Q: What surface does this nanobody cover on its target, an Imm10 family immunity protein from Prosthecobacter sp.?

Target: MKSDFTVSCVSVDEIEDEKGIAVWLADADPVEVDYLTFQRALEPDEQSVRLGLNRVYAERNDQGFSGYGGIESVSLFRDHLEVHFNGKGSKFMGGLSTMKVSFELDAAAFQKLREGLAVCFDGLGKYHDGADF

Starting nanobody: QVQLQESGGGLVQAGGSLRLSCVASGRTDGINLNVWFRQAPGKERKFVAAILFQSPSYAESVKGRFTISRDNAKNTVHLQMNSLKPEDTAVYYCHSVDLRSREEYWGKGTQVTVSS

Modelled complex:
């Protein structure tokens, strides 16, 4: 699994249950599929909290490379995203401790990504917006 | 299972317009890359346009003339073809790739013929 890859498009979707959010970064290459998603339940019920579903879920290209609560930090820059995994996250990401996602997004798509990440990681102290610097 | 059905093909004079539609039926809850390909007689199938989420991309030969779009409520992808040329004559195929499952689906194609 590559630690560094390029994406061409992003999406921020609402997940109906528990007012969840899904942030998708993906390449639109019809021959080779590359994606990263961050997902979180924003208004979880008691059962969801007991199952840990109020933590950030991350998935890279396959449900076999996925899990909850594995993100140490995420830093957004205008042309890339830096992801650092904690020990648990590194295990479910096939041993990767870091990931760099490069992109050339127009202003509207970048703003969508920026806002989606801010909502997804709200209150966790793990998201750093470096785009203004 | 997902099934794709194209419509909107036909005969048109050069400079005219057509709008192709591709309707997906079956389970469509995946994250889909949707692609239009075309194949002229005796030629290889060629990429025309793709859309992932709401982000389109185009082959150079159709930029500025063709517009791909997606209506998620109707599970439909459209290809608006303007300023048509005789070299746009081909069978147009709808293609879908689920990013997560890696499953691929093809339509049966719709003929577009542009007369001079």
């Amino acid at each position: 699994m590559k630690s560094d890859f390029t994406v061409s498009c992003v999406s921020v979707d609402e997940i109906e249950d528990e007012k969840g959010i899904a942030v998708w970064l993906a390449d639109a290459d019809p021959v080779e599929v590359d994606y990263l998603t961050f997902q979180r339940a924003l208004e979880p019920d008691e059962q969801s909290v007991r199952l840990g579903l109020n933590r950030v879920y991350a998935e890279r290209n396959d449900q076999g490379f996925s899990g909850y609560g594995g993100i140490e930090s995420v830093s957004l820059f205008r042309d890339h995203l830096e992801v650092h995994f904690n020990g648990k996250g590194s295990k479910f990401m096939g041993g990767l401790s870091t990931m760099k996602v490069s992109f050339e997004l127009d202003a509207a798509a970048f703003q969508k990504l920026r806002e989606g990440l801010a909502v997804c990681f709200d209150g966790l102290g793990k998201y750093h917006d470096g785009a203004d610097f | 299972q997902v099934q794709l059905q194209e419509s909107g093909g036909g005969l048109v004079q050069a400079g005219g317009s057509l709008r192709l539609s591709c309707v997906a039926s079956g389970r469509t809850d995946g994250i889909n890359l949707n692609v239009w390909f075309r194949q002229a007689p005796g030629k290889e199938r060629k990429f025309v346009a793709a859309i992932l989420f709401q982000s389109p991309s185009y082959a150079e030969s159709v930029k500025g003339r063709f517009t791909i779009s997606r209506d998620n409520a109707k599970n439909t992808v459209h290809l608006q073809m303007n300023s048509l040329k005789p070299e746009d004559t081909a069978v147009y195929y709808c293609h879908s790739v689920d990013l997560r499952s890696r499953e691929e689906y093809w339509g049966k194609g719709t003929q577009v013929t542009v007369s001079s």

A: It covers a largely nonpolar patch on the target's strands, including C9, W24, A26 and Y35, and reaches loop residues A28, P30 and V33. The target's E59 and Q63 form a polar edge. Numbering is sequential along each chain rather than by an antibody scheme. All structures and binding outcomes here are computed predictions, with nothing measured experimentally.

Q: The first mutant combines L52→Y in CDR2 with L99→V in CDR3. L52 rests on target C9, A26 and A28, and L99 on target V33 and Y35. How does it fare?

A: It ranks worse than the start and has no reliable pose. Tyrosine may be too bulky, or valine too short, but their effects cannot be separated.

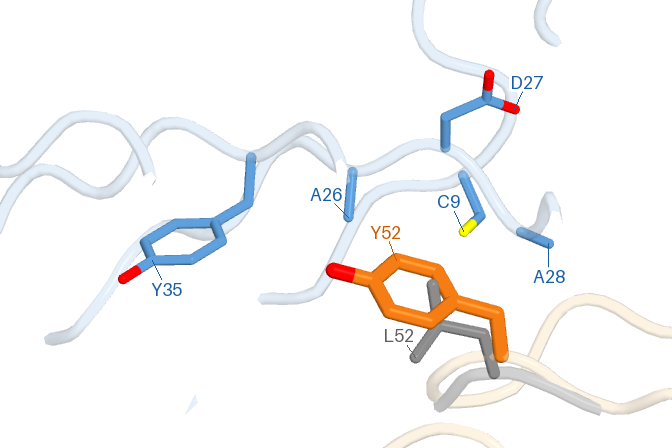
L52→Y overlaid on the starting pose near target C9, A26 and A28, with the old side chain gray, the new one orange and target residues blue. These views use one predicted model apiece and draw its polar contacts as dashes; a bond that most other predictions lack is treated as absent in the text.

Q: What about L52→T, F53→H and R102→H? Beside L52, F53 covers target C9, V10, S11, W24 and A26, while CDR3's R102 grazes target V33 and N61.

A: This is a poorer predicted binder than the start, and its placement is uncertain. Making two nonpolar CDR2 residues more polar probably suits the patch badly.

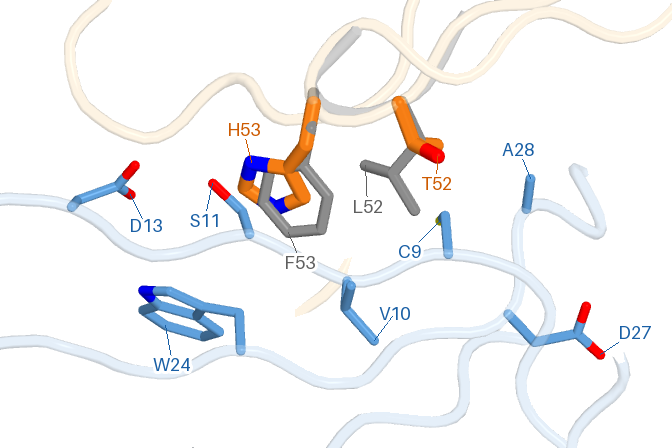
L52→T and F53→H overlaid on the starting pose near target C9, S11 and W24.

Q: In CDR1, L33 lies against target A28 and P30. What does L33→Y do?

A: It is predicted to weaken binding, so the start remains the running best. No dependable pose emerges, though a hydroxyl might be awkward among these nonpolar neighbors.

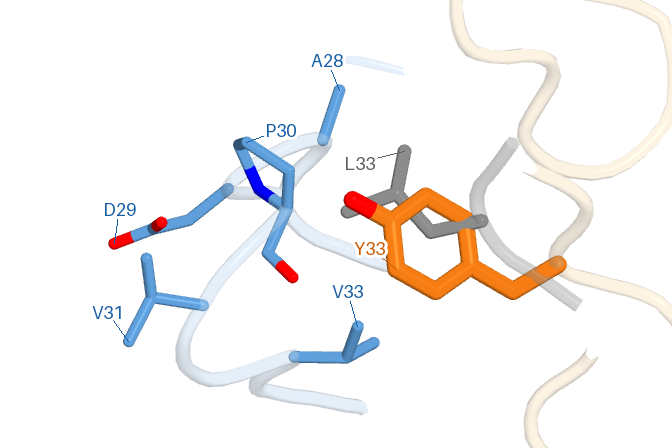
L33→Y beside target A28, P30 and V33.

Q: Take D29→E, F53→L and H95→Y. Of the old residues, only F53 steadily touches the target, spanning C9 to S11, W24 and A26.

A: The predicted gain is large, and this becomes the running best. The pose shifts: L53 meets target S11, D13 and W24, Y95 reaches target P30, and E29 makes no lasting contact. L52 leaves target A28 but gains V10 and S11, including a backbone hydrogen bond to S11. The binder's L33 loses target P30, and its S55 loses C9. The smaller residue at 53 may let CDR2 settle along the strand, but no edit can be credited alone.

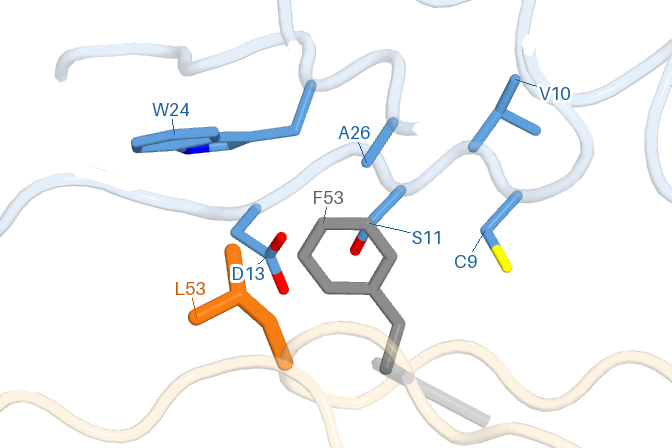
F53→L among target S11, D13 and W24.

Q: L52 now touches target C9, V10, S11 and W24. What follows from L52→I?

A: Binding is predicted to diminish sharply, and the pose becomes uncertain. Isoleucine is as large and nonpolar as leucine but branches nearer the backbone, so shape probably matters here.

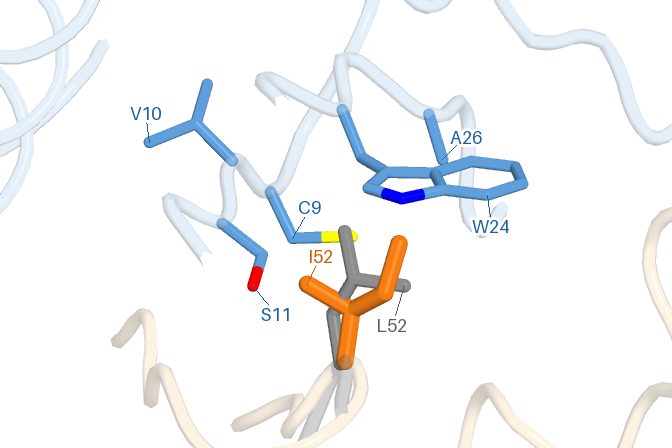
L52→I near target C9, V10, S11 and W24.

Q: And S101→A, where the CDR3 serine has no consistent target contact?

A: It ranks better and is carried forward. Alanine has no consistent contact either, so the interface offers no explanation, although an effect on loop conformation is possible.

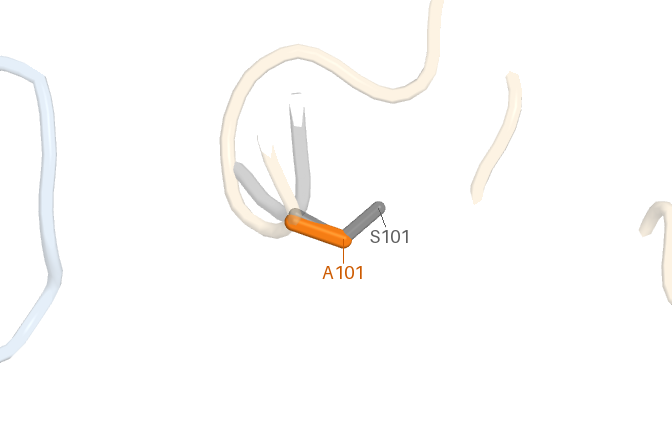
S101→A, with no target residue close enough to draw.

Q: How about L33→F with S57→T? L33 touches target A28, and CDR2's S57 just brushes target S8 and C9.

A: The pair is predicted to boost binding and joins the running best. F33 spreads over target C9, A26, D27 and A28, and T57 settles against C9. Framework F47 gains target A28, while L99 loses target A26. The ring and the added methyl plausibly fill space around these small residues, though their shares are unknown.

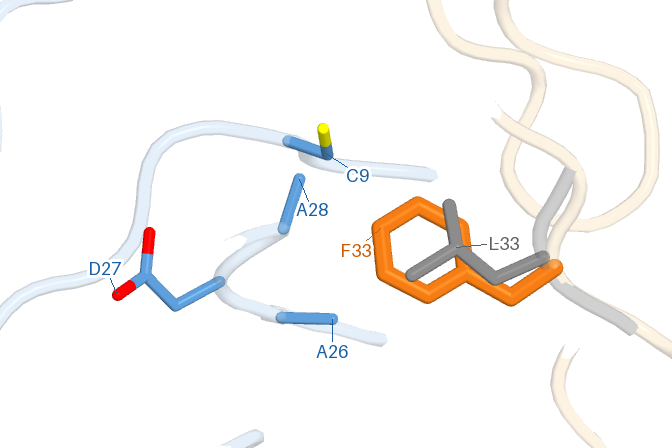
L33→F beside target C9, A26, D27 and A28.

Q: With that ring on target C9 and A26 to A28, what does F33→H do?

A: It brings a large predicted loss. H33 keeps target C9 and hydrogen-bonds to the backbone of D27, but loses the rest of the packing. The binder's R100 also loses its hydrogen bond to target Q63. One new polar bond apparently cannot replace broad nonpolar coverage.

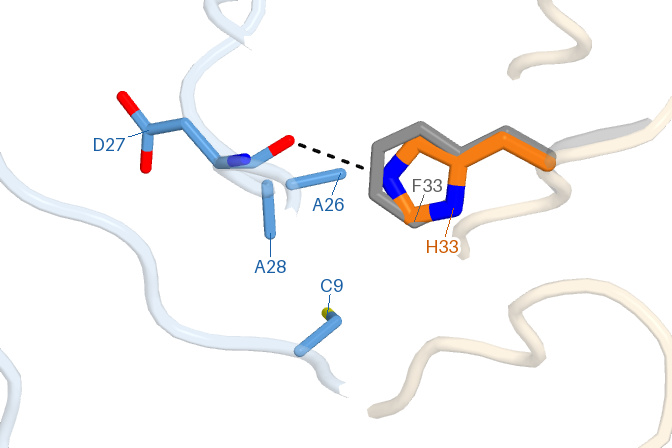
F33→H near target C9, A26, D27 and A28.

Q: Consider S55→F with T57→G. S55 hydrogen-bonds to target S11 and K112, and T57 leans on target C9.

A: The mutant ranks far worse, with no trustworthy pose. Phenylalanine cannot make serine's side-chain hydrogen bonds and glycine has no side chain to pack, so either could be responsible.

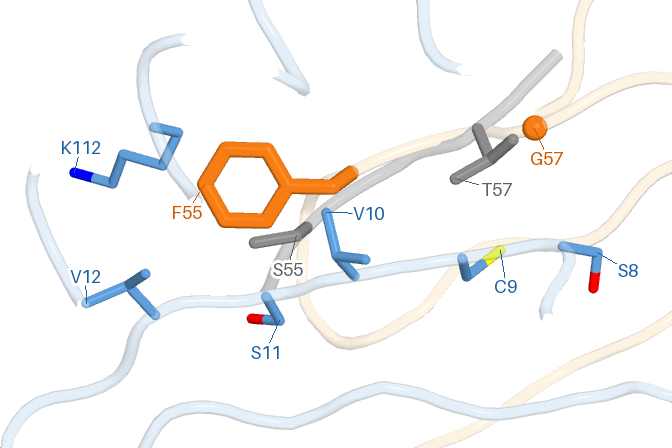
S55→F and T57→G near target C9, S11 and K112.

Q: What of F33→Y, which adds a hydroxyl to the ring lying on target C9, A26, D27 and A28?

A: It is a much poorer predicted binder. Y33 touches the same four residues, but elsewhere the binder's V35 loses target A28, L53 loses target S11, and R100 loses its hydrogen bond to target Q63. Accommodating the hydroxyl may nudge the whole nanobody, which would also fit the earlier result for L33→Y.

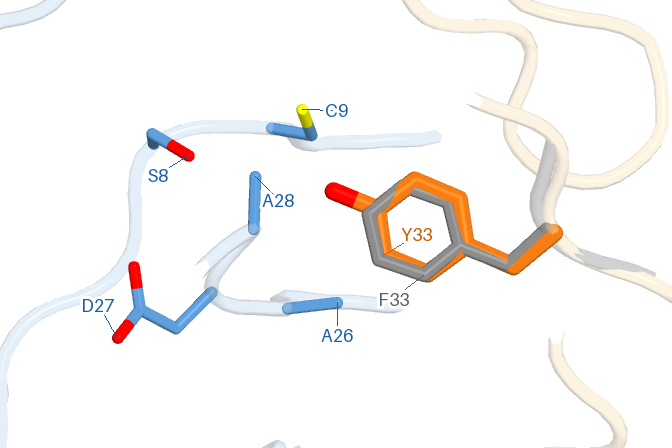
F33→Y near target S8, C9, A26, D27 and A28.

Q: Suppose F33→I, L52→N and L99→F come together. F33 and L52 share target C9 and A26, and L99 rests on target W24 and Y35.

A: They are predicted to weaken binding greatly, and the nanobody cannot be placed with confidence. Losing the ring, putting an amide on the nonpolar patch and enlarging residue 99 could each contribute.

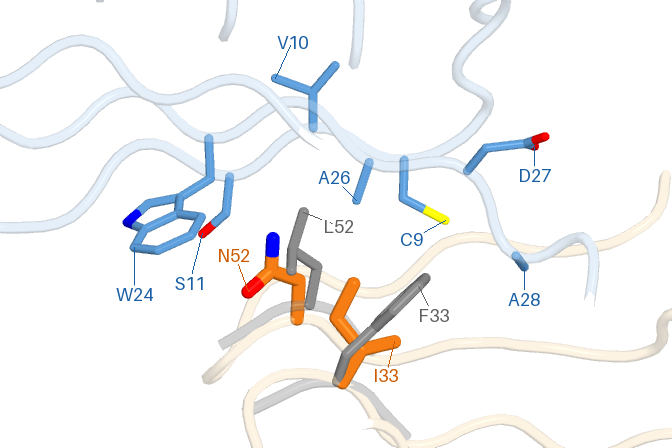
L52→N and F33→I overlaid on the running best's pose near target C9, W24 and A26.

Q: And F33→S, L53→M and L99→A? F33 covers target C9 and A26 to A28, L53 meets target S11, D13 and W24, and L99 meets target W24 and Y35.

A: A large predicted loss follows, again without a settled pose. Serine and alanine remove much of the nonpolar bulk, a likely cause, while methionine's effect is unknown.

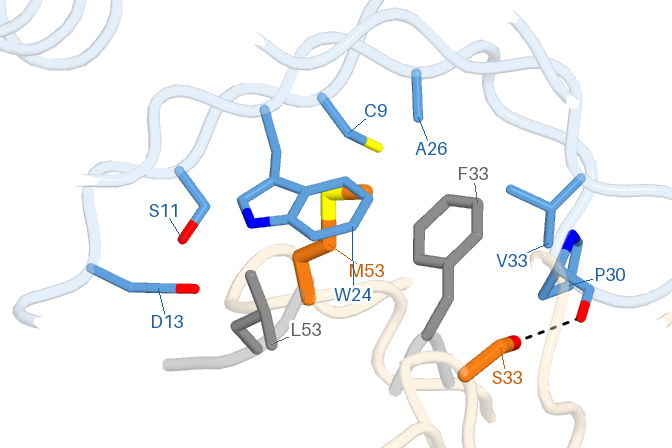
L53→M and F33→S near target C9, D13, W24 and A26.

Q: How does CDR3 take R102→N with E104→M? R102 hydrogen-bonds to the backbone of target V33 and touches N61, while E104 skims target P30 and V33.

A: Predicted binding is about the same, and the running best stands. N102 has no regular contact, M104 lies against target V33, and L99 regains target A26. Either R102's contacts matter little or the new packing offsets their loss.

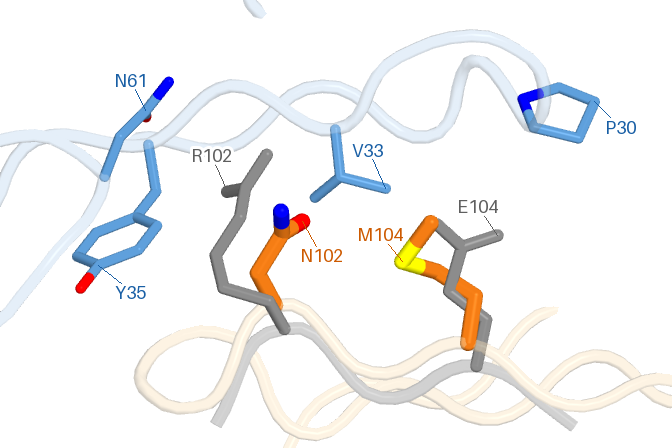
R102→N and E104→M near target P30, V33 and N61.

Q: What about L53→V, Q54→T and L99→I? Both leucines touch target W24, and Q54 barely reaches target S11 and D13.

A: The ranking is essentially unchanged, so these edits are not kept. V53 holds target D13 and W24 but drops S11, while T54 hydrogen-bonds to S11 and D13. I99 adds target V33 to W24 and Y35. The binder's F33 also reaches target V33, and R102 forms a salt bridge with target E32. Similar aliphatic residues seem tolerable at 53 and 99 in this combination, yet the extra contacts bring no predicted gain.

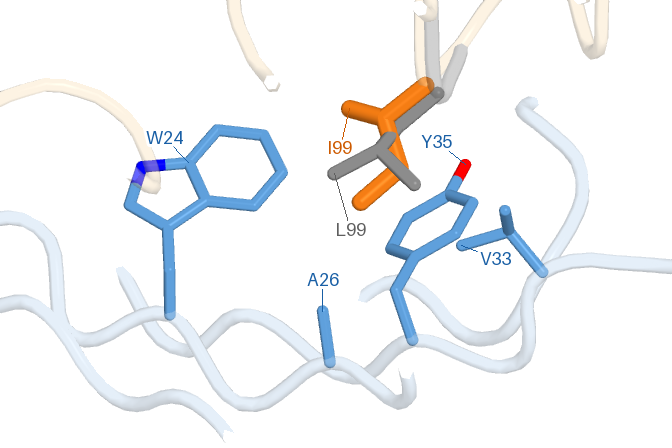
L99→I among target W24, A26, V33 and Y35.

Q: Take R100→K with R102→Y. R100 has a salt bridge to target E59, a hydrogen bond to Q63, and packing against W24 and Q63. R102 contacts target V33 and N61.

A: This mutant ranks far worse. K100 keeps the salt bridge and packing but lacks the bond to target Q63. Y102 keeps the hydrogen bond to target V33's backbone and touches V33 and N61. Arginine's forked tip may be needed at 100 to engage two partners, though tyrosine could share the blame.

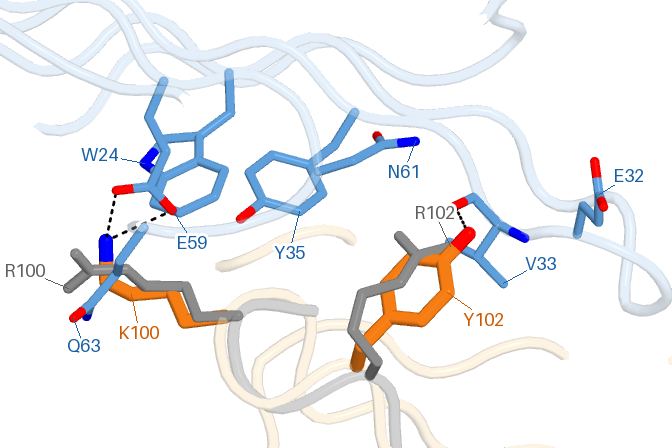
R100→K and R102→Y near target W24, V33, E59, N61 and Q63.

Q: What happens with S55→G alone, at the serine bonded to target S11 and K112?

A: Predicted binding diminishes greatly, and no reliable pose remains. Glycine removes the hydroxyl and makes the backbone more flexible. Since phenylalanine also lacks that hydroxyl, the hydrogen bonds offer an explanation that fits both mutants.

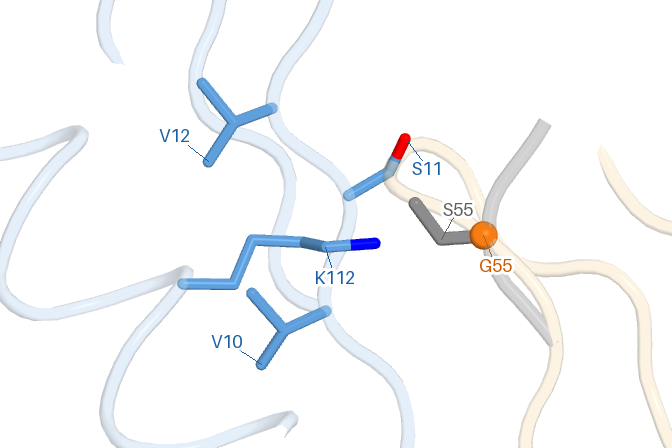
S55→G overlaid on the running best's pose near target S11 and K112.

Q: And A50→V with T57→V? In CDR2, A50 grazes target C9 and T57 sits against it.

A: The result is a large predicted loss. Both valines touch target C9, but the binder's V35 and F47 lose target A28, and L52 loses target A26. Added bulk at 50 may prop the surfaces apart, or threonine's hydroxyl may be missed.

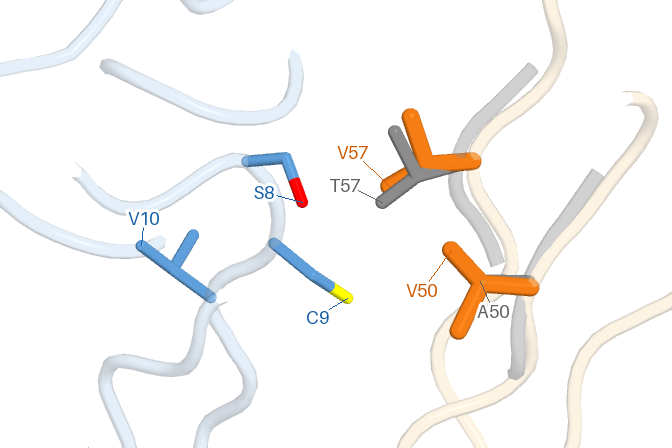
T57→V and A50→V beside target S8, C9 and V10.

Q: Which design is best overall?

A: The one carrying D29→E, L33→F, F53→L, S57→T, H95→Y and S101→A. It ranks far better than the start, and its interface is predicted with confidence.

Final nanobody: QVQLQESGGGLVQAGGSLRLSCVASGRTEGINFNVWFRQAPGKERKFVAAILLQSPTYAESVKGRFTISRDNAKNTVHLQMNSLKPEDTAVYYCYSVDLRAREEYWGKGTQVTVSS

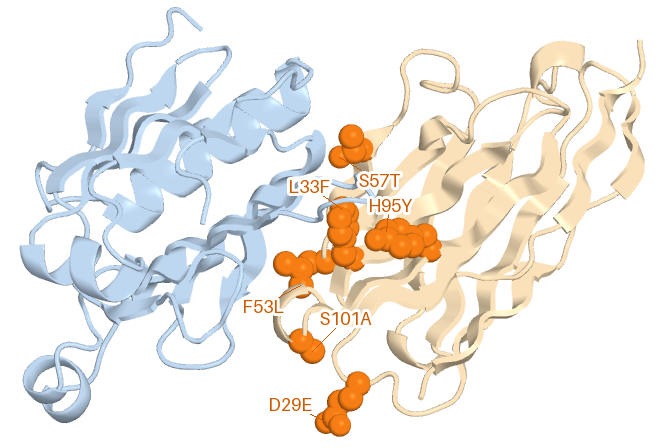
The whole final complex, with the target pale blue, the binder pale orange and side chains that differ from the start as orange spheres.

Q: What does this target want from a binder?

A: The predictions favor a closely fitted nonpolar center: phenylalanine at 33 over target C9 and A26 to A28, and leucine at 52 along target C9 to S11. Medium aliphatic residues at 53 and 99 flank target W24, and T57 meets C9. The binder's F37, Y95 and W106 gather on target P30, although only 95 is varied here, and never alone.

At the edges, they favor serine at 55 for target S11 and K112, and probably arginine at 100 for target E59 and Q63. Alanine is preferred at 101 for unclear reasons, while 54, 102 and 104 appear to allow some change.

They disfavor polar rings at 33, isoleucine at 52, glycine at 55 and paired valines at 50 and 57. Extra contacts at the edited residue are a poor guide when neighboring contacts slip away.